The target is a MerR family transcriptional regulator from Rhodococcus, possibly just one domain of it: MMQIGEVAARAQVSLPTLRHYDEVGLVRPSARSEGGFRLYTEADLHRLEDVRCLRFLGLSVEEVGDIIDGIEQCRSATDPHSAATGRRRVNILLTSARERLERMQDKLDRSRRFLDAH

The starting design is a 94-residue minibinder: DLDDFTVLSVKRKDYDDDDDFDDNLLYEITIRSKDKDYPVYVRRDDDGDYYISVWDDETAEPVPKLSPSFYKKIEKVLEDHGIKGIKLVKRKKV

The two are predicted to dock like this:
């Protein structure tokens, strides 16, 4: 179990951003101390790390939530129609994320070639 | 509740201070009320509306209830620090 400061350090995320993710329901501390303080679990840290990767690619808070919650919904769906709709949305967003990643890789490759030549 | 406070700092956030791309955060105001410090985060949502949240480090939760006068005092704090044109709205649940 981790306090917010430890999570921020381990995930390299600022306190204001962690608090924002809590408020909007993107990443919430899911455990409590004996004193009643909310604590982050290792599962919460893994979710935060996934969120950070997708945010780095330029996806919005809403788009990231749709991906991560949509994947979880598909895993645990009791309604096949909801699962199919959720998978389509996730696939659209993941395709967008891959395109963003490819564009960033291209920019890095060009930058590397410049630096290698000078 | 938090209507009586002093301002300790007003800090503009920029992306050099935040590697996780928190695009919505504009300012962090630190206030002191009854010997306790509270961060006040000023944000702009995707609709262009400005809103705030205040956090309580002792409970590790957002302060759940902010008076209309608190909102006006924060608008005044921003204006006094040269930050004009911010009209705060109560945040809608997302």

The site is mostly helical. The target's Pro16, Thr17, Arg19, His20, Asp22 and Glu23 face the binder's sheet and nearby loops, with the target's strand residues Arg32, Phe37 and Arg38 on one flank and its Arg52, Arg55 and Phe56 on another. All mutations are in the binder. Every structure and binding effect below is a computed estimate that still needs testing at the bench.

## Candidate 1

With p.Trp55Tyr and p.Lys65Ile, the starting design is predicted to remain by far the better binder. No reliable complex emerges. The binder's strand residue Trp55 lies against the target's Arg19, Asp22 and Glu23 and hydrogen-bonds to Glu23. Loop residue Lys65 has no lasting contact, so the smaller ring is the likelier culprit.

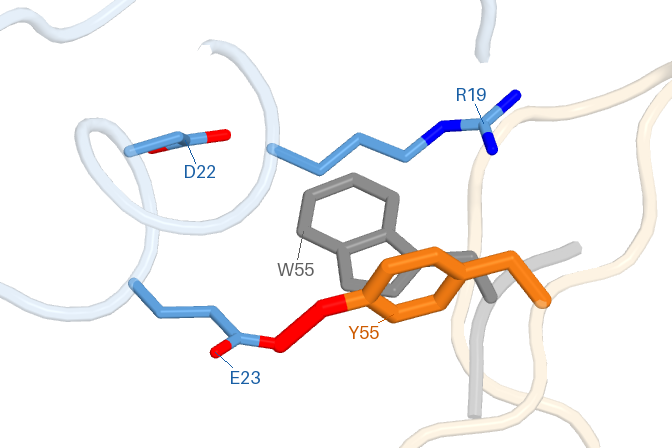
p.Trp55Tyr by target Arg19, Asp22 and Glu23, with the old side chain gray, the new one orange and target residues blue. Throughout, dashed lines are the polar contacts of just the one model drawn; some don't hold up in repeat predictions, and the text doesn't count them.

## Candidate 2

For p.Pro39Val with p.Trp55Tyr, the prediction is a large impairment, again without a dependable binding arrangement. The binder's Pro39, in a strand, only grazes target Arg19. Two setbacks sharing tyrosine suggest that the broad indole matters, though neither isolates it.

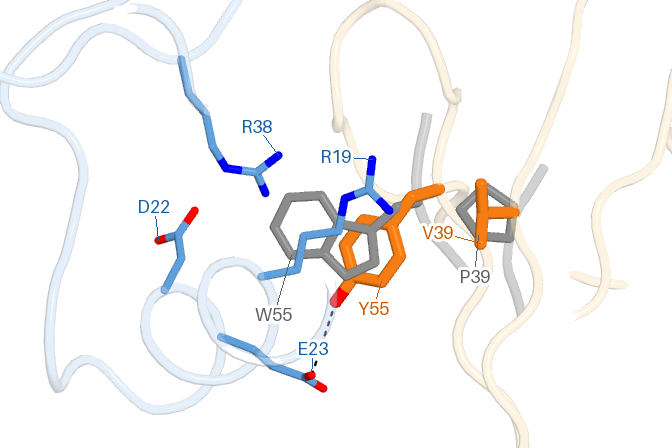
p.Trp55Tyr and p.Pro39Val by target Arg19, Asp22, Glu23 and Arg38.

## Candidate 3

The takeaway for p.Tyr41Asp with p.Arg43Met is that predicted binding deteriorates sharply, leaving no convincing complex. On the binder's third strand, Tyr41 rests against target Pro16 and Arg19 and hydrogen-bonds to Arg19, while Arg43 bonds to the Pro16 backbone and leans on target His20. Aspartate lacks the ring, and methionine lacks the hydrogen-bond donors.

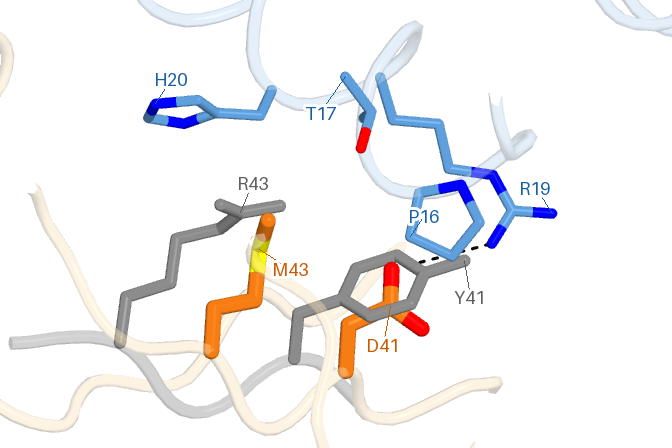
p.Tyr41Asp and p.Arg43Met by target Pro16, Thr17, Arg19 and His20.

## Candidate 4

With p.Arg43Gln, p.Glu61Ala and p.Pro62Tyr, the modelled binder appears to bind far less tightly and cannot be placed reliably. Besides shortening Arg43, this removes binder Glu61's salt bridge to target Arg32 and its contact with target Arg38. Its strand neighbor Pro62 has no stable contact to lose. Blame cannot be divided here.

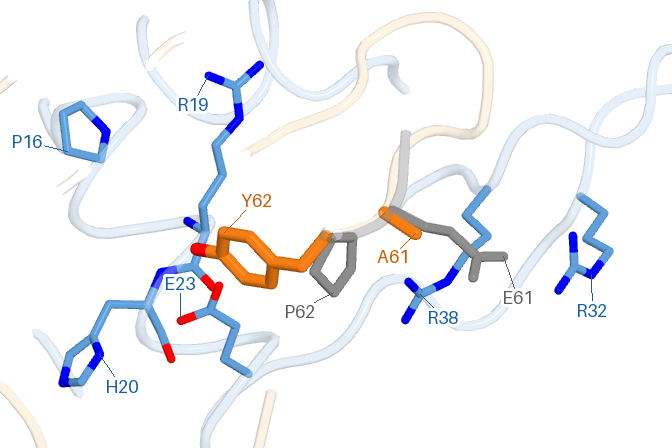
p.Pro62Tyr and p.Glu61Ala laid onto the earlier pose, near target Arg19, Glu23, Arg32 and Arg38.

## Candidate 5

Versus the starting design, the p.Phe21Leu plus p.Ala60Asn variant is predicted to be much the stronger binder. The binder's loop residue 21 keeps its backbone bond to target Arg55, and now rests on that residue instead of Phe56. On the binder's fifth strand, Ala60 merely brushes target Arg38, whereas Asn60 touches target Ile4, hydrogen-bonds to Arg19 and makes a backbone hydrogen bond with Arg38.

A small amide bridging these parts of the site is an attractive explanation, but leucine may contribute too. Both mutations carry forward in what is now the current lead.

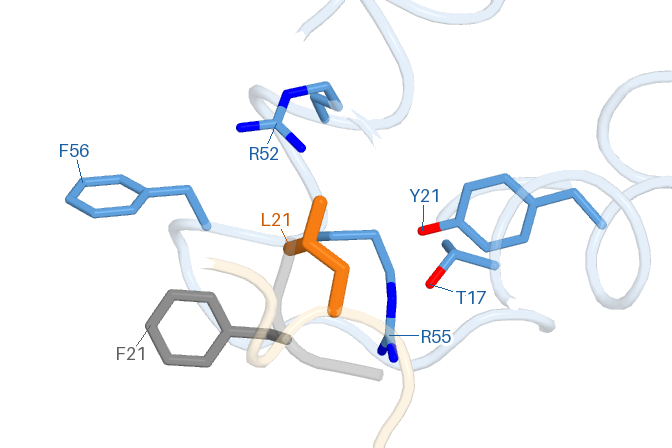
p.Phe21Leu by target Tyr21, Arg52, Arg55 and Phe56.

## Candidate 6

Given p.Asp19Phe, p.Leu25Val and p.Glu58Asp, expected binding is diminished. Among these binder loop residues, Phe19 gains a backbone bond to target Arg52, Val25 still meets target Pro16, and Asp58 still skims target Phe37. However, binder Leu21 loses its bond to target Arg55, and binder Asp22 trades target Thr17 for Tyr21, so a rearranged loop may be the cost.

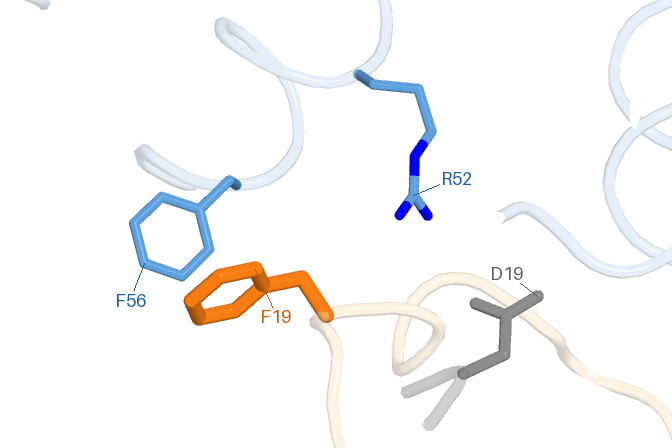
p.Asp19Phe by target Arg52 and Phe56, with the old binder laid onto the new pose.

## Candidate 7

If p.Arg43Thr and p.Glu61Leu go in, the current lead should, by prediction, remain far better. The variant finds no trustworthy placement. Threonine is probably too short to reach target Pro16 and His20, and leucine cannot pair with target Arg32.

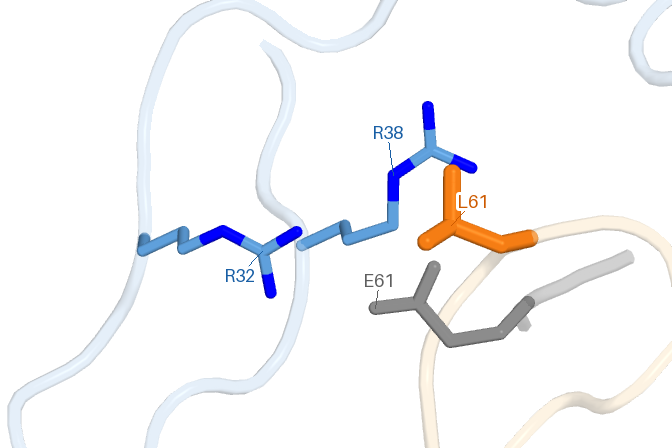
p.Glu61Leu laid onto the earlier pose, by target Arg32 and Arg38.

## Candidate 8

For p.Asp20Pro, p.Thr59Lys and p.Tyr71Arg, the prediction is a wash. In the current lead, binder loop position 20 and helix position 71 make no lasting target contact, and neither do their replacements. Lys59 gives up only a faint touch on target Phe37.

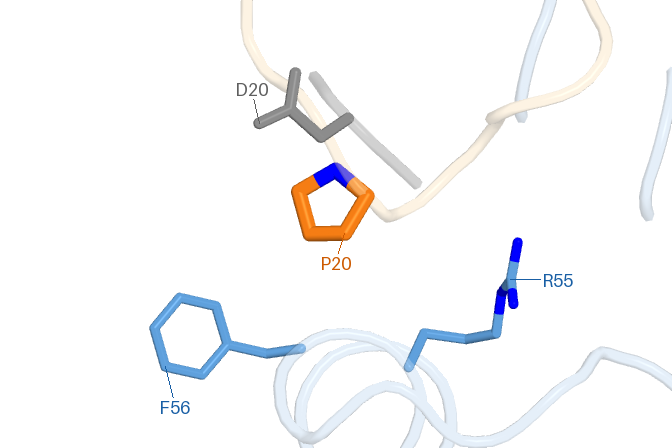
p.Asp20Pro near target Arg55 and Phe56.

## Candidate 9

The takeaway for p.Glu61Tyr with p.Lys93Gly is that predicted binding holds steady. Binder Tyr61 replaces the salt bridge with hydrogen bonds to target Arg32 and the Gly36 backbone, and still lies against Arg38. Position 93 stays out of contact. A polar partner for Arg32 seems sufficient, even uncharged. Binder Asp22 also loses target Thr17 without a net penalty.

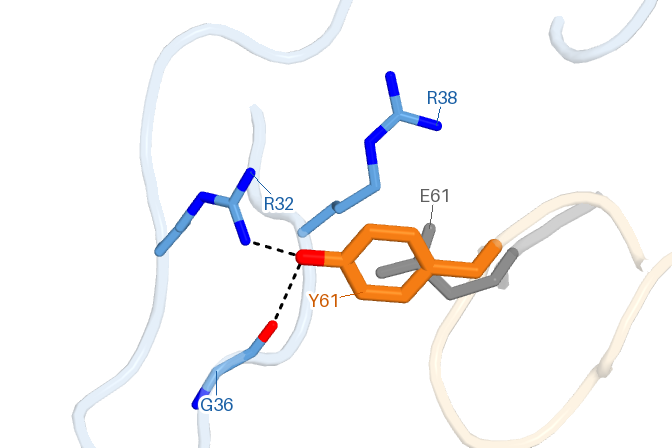
p.Glu61Tyr by target Arg32, Gly36 and Arg38.

## Candidate 10

With p.Asp22Glu and p.Glu58Phe, the modelled binder appears to bind about as tightly. Its longer Glu22 leaves target Thr17 for a hydrogen bond to Tyr21 and a salt bridge to Arg55. Binder Phe58 settles against target Phe37, and binder Asp19 pairs with target Arg52. The added contacts bring no clear gain, so the current lead stays.

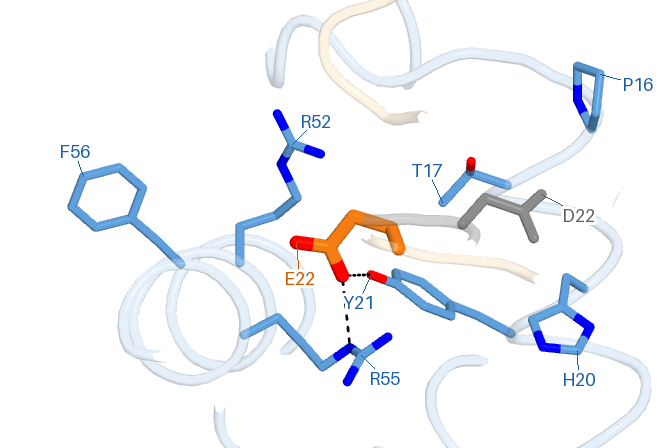
p.Asp22Glu by target Thr17, Tyr21 and Arg55.

## Candidate 11

Versus the current lead, the p.Pro39Thr plus p.Trp55Phe variant is predicted to be the weaker binder. Binder Thr39 stays marginal. Phe55 still covers target Arg19 and Glu23, but loses target Asp22 and, lacking the indole NH, the bond to Glu23. The binder's loop bonds to target Arg55 and Thr17, from Leu21 and Asp22, also go. Aromatic character alone seems insufficient.

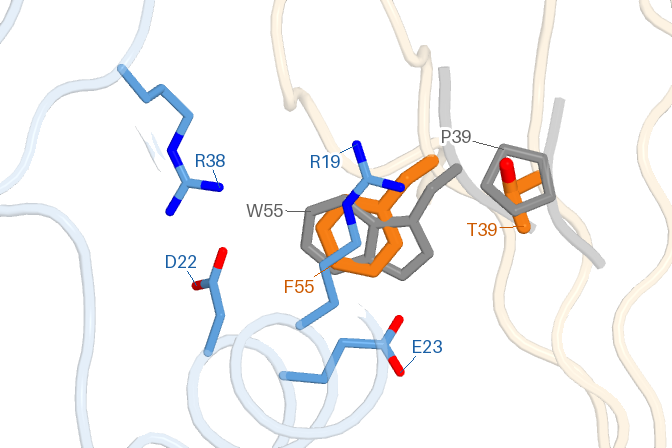
p.Trp55Phe and p.Pro39Thr by target Arg19, Asp22, Glu23 and Arg38.

## Candidate 12

Given p.Arg43Lys and p.Asn60Gln, expected binding is reduced. Binder Lys43 bonds to target His20 and Glu23 but abandons the Pro16 backbone. Gln60 keeps the backbone bond with target Arg38 and meets Phe37, but loses Ile4 and Arg19. The whole binder shifts, suggesting that shape and reach matter even in conservative swaps.

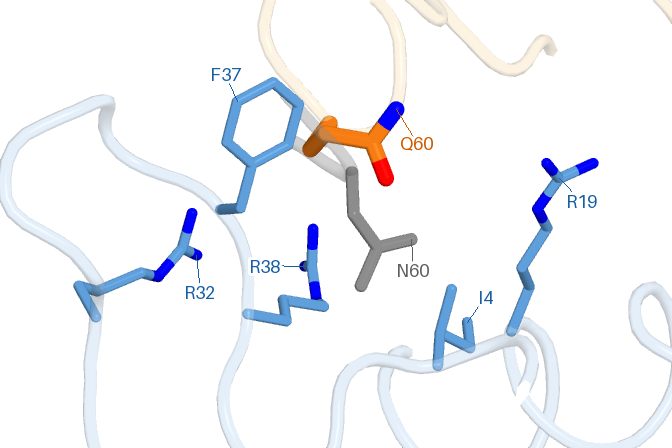
p.Asn60Gln by target Ile4, Arg19, Phe37 and Arg38.

## Candidate 13

If p.Pro39Glu and p.Tyr41Asp are made, the current lead is predicted to stay far ahead. No credible complex forms. Acids near target Arg19 sound appealing, but they apparently cannot replace a tyrosine that both covers target Pro16 and bonds to Arg19.

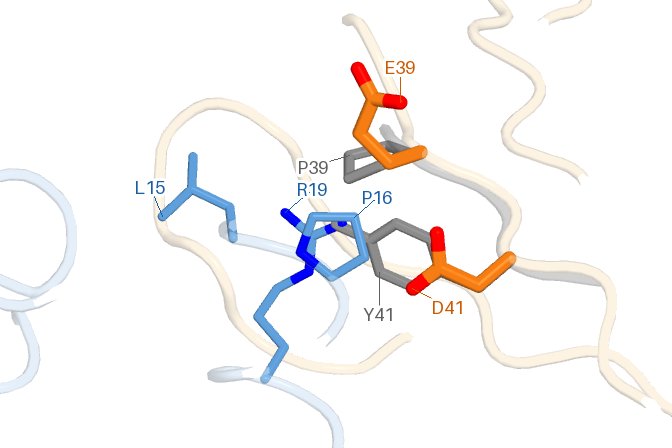
p.Tyr41Asp and p.Pro39Glu by target Leu15, Pro16 and Arg19.

## Candidate 14

For p.Leu21Lys with p.Tyr41Phe, the prediction is a large impairment. Binder Lys21 leaves target Arg55 for Val13, Ser14 and Thr17, possibly through charge repulsion. Phe41 keeps target Pro16 but, without the hydroxyl, loses Arg19. The binder moves, and its Ser53 lets go of target Glu23. Either mutation could be responsible.

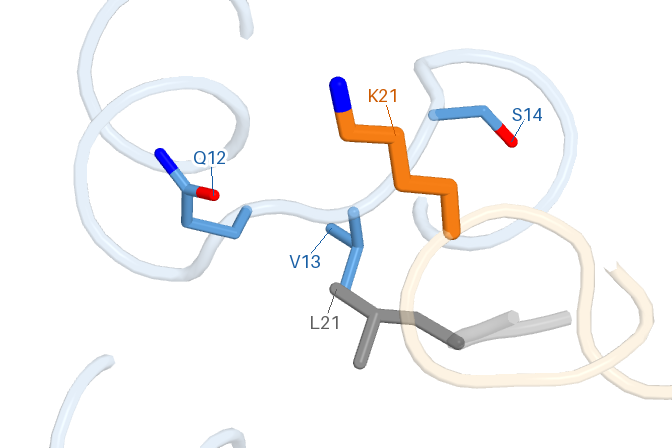
p.Leu21Lys by target Gln12, Val13 and Ser14, with the old binder laid onto the new pose.

## Candidate 15

The takeaway for p.Asp16Glu, p.Asp20Pro and p.Thr59Lys is that predicted binding is essentially unchanged. None of these new loop side chains holds onto the target. Binder Asp19 picks up target Thr17 and a salt bridge to Arg52, without evident benefit.

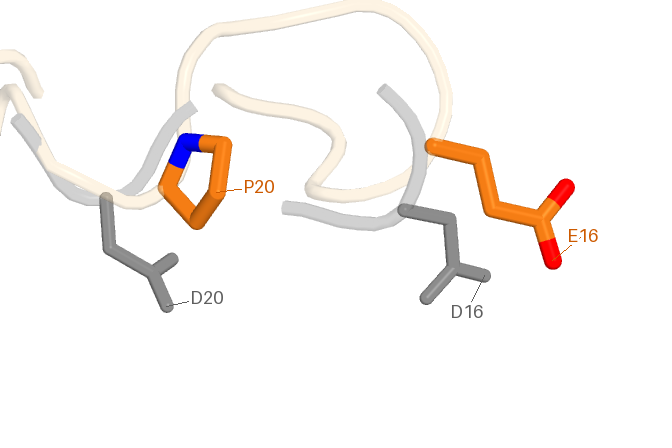
p.Asp20Pro and p.Asp16Glu, with no target residue close enough to draw.

## Candidate 16

With p.Asp23Pro and p.Trp55Tyr, the modelled binder appears to bind less tightly. Proline removes the salt bridge from the binder's loop residue Asp23 to target Arg55. Tyr55 does find a place this time, bonding to target Asp22 and the Arg19 backbone, but it loses Glu23. Both losses plausibly count.

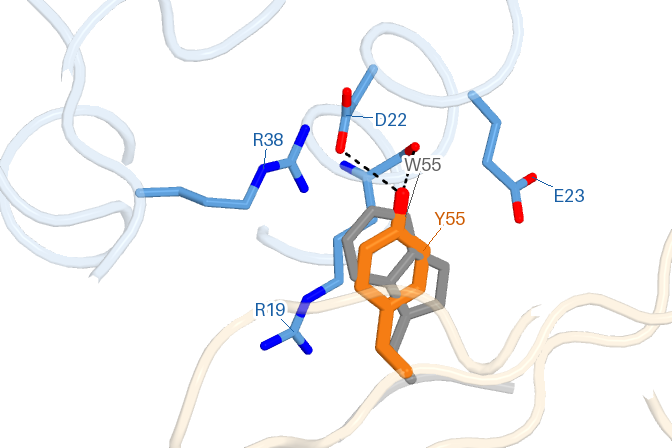
p.Trp55Tyr by target Arg19, Asp22, Glu23 and Arg38.

## Candidate 17

Versus the current lead, the variant with p.Asp19His, p.Tyr41Met and p.Ser53Asn is predicted to be far weaker, with no reliable placement. Binder Asp19 is peripheral, but methionine lacks Tyr41's ring and hydroxyl, and asparagine may disturb the bond from strand residue Ser53 to target Glu23.

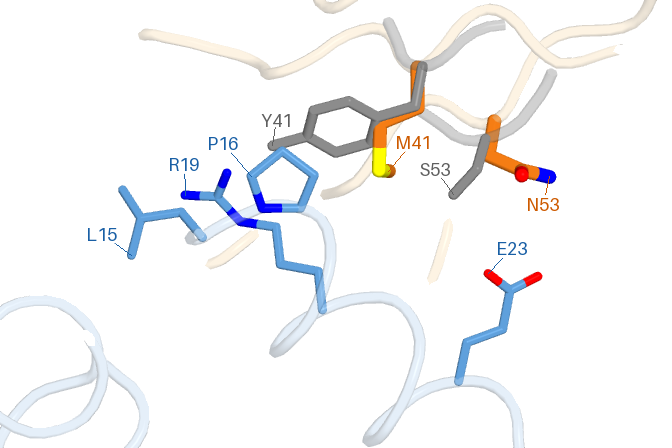
p.Tyr41Met and p.Ser53Asn by target Leu15, Pro16, Arg19 and Glu23.

## Candidate 18

Given p.Lys13Tyr, p.Tyr15Glu and p.Asp20Pro, expected binding is improved, and all three carry forward. Binder Pro20, replacing an unengaged aspartate, rests against target Phe56 and makes a backbone bond with Arg55. Binder Leu21 adds a backbone bond to target Tyr21. Strand residue Tyr13 newly grazes target Pro16, while loop position 15 stays unengaged.

Proline may stiffen the loop helpfully, but it made no such contacts in candidates 8 and 15, so its effect seems to depend on the accompanying mutations.

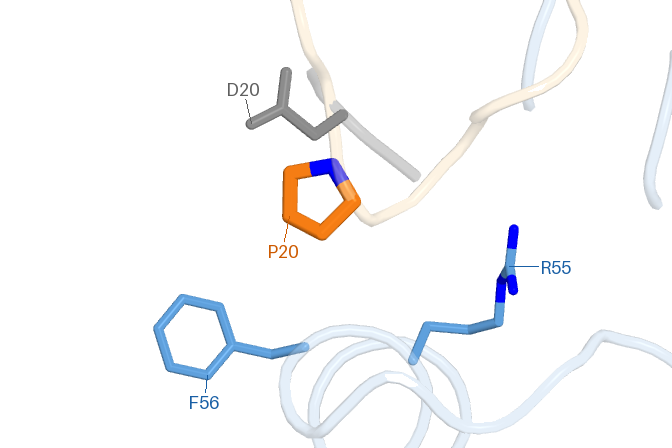
p.Asp20Pro by target Arg55 and Phe56.

## What the target wants

Candidate 18 is the best design overall, predicted to bind far better than the start, with a confidently modelled interface. It carries p.Lys13Tyr, p.Tyr15Glu, p.Asp20Pro, p.Phe21Leu and p.Ala60Asn.

Its sequence is: DLDDFTVLSVKRYDEDDDDPLDDNLLYEITIRSKDKDYPVYVRRDDDGDYYISVWDDETNEPVPKLSPSFYKKIEKVLEDHGIKGIKLVKRKKV

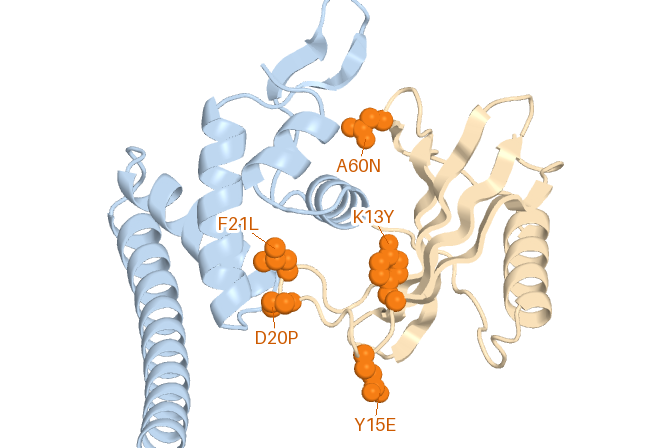
The final complex, with the target pale blue, the binder pale orange and side chains that differ from the start as orange spheres.

The predictions favor keeping the binder's Tyr41, Arg43 and Trp55 over the target helix running through Pro16 to Glu23. They supply, respectively, a ring with a hydroxyl, a long hydrogen-bond donor and a broad aromatic face. Every candidate replacing one fares worse, though always alongside other mutations. Binder Ser53 and Asp57 add polar partners for target Glu23 and Arg19.

On the flanks, the predictions favor a short amide at binder position 60, and glutamate or tyrosine at 61 to engage target Arg32. Facing target Arg55 and Phe56, they favor a binder loop with Pro20, nonpolar Leu21 and acidic Asp23. The predictions argue against shrinking the central side chains, stripping their polar groups, putting lysine at 21, or assuming that extra peripheral contacts will improve predicted binding.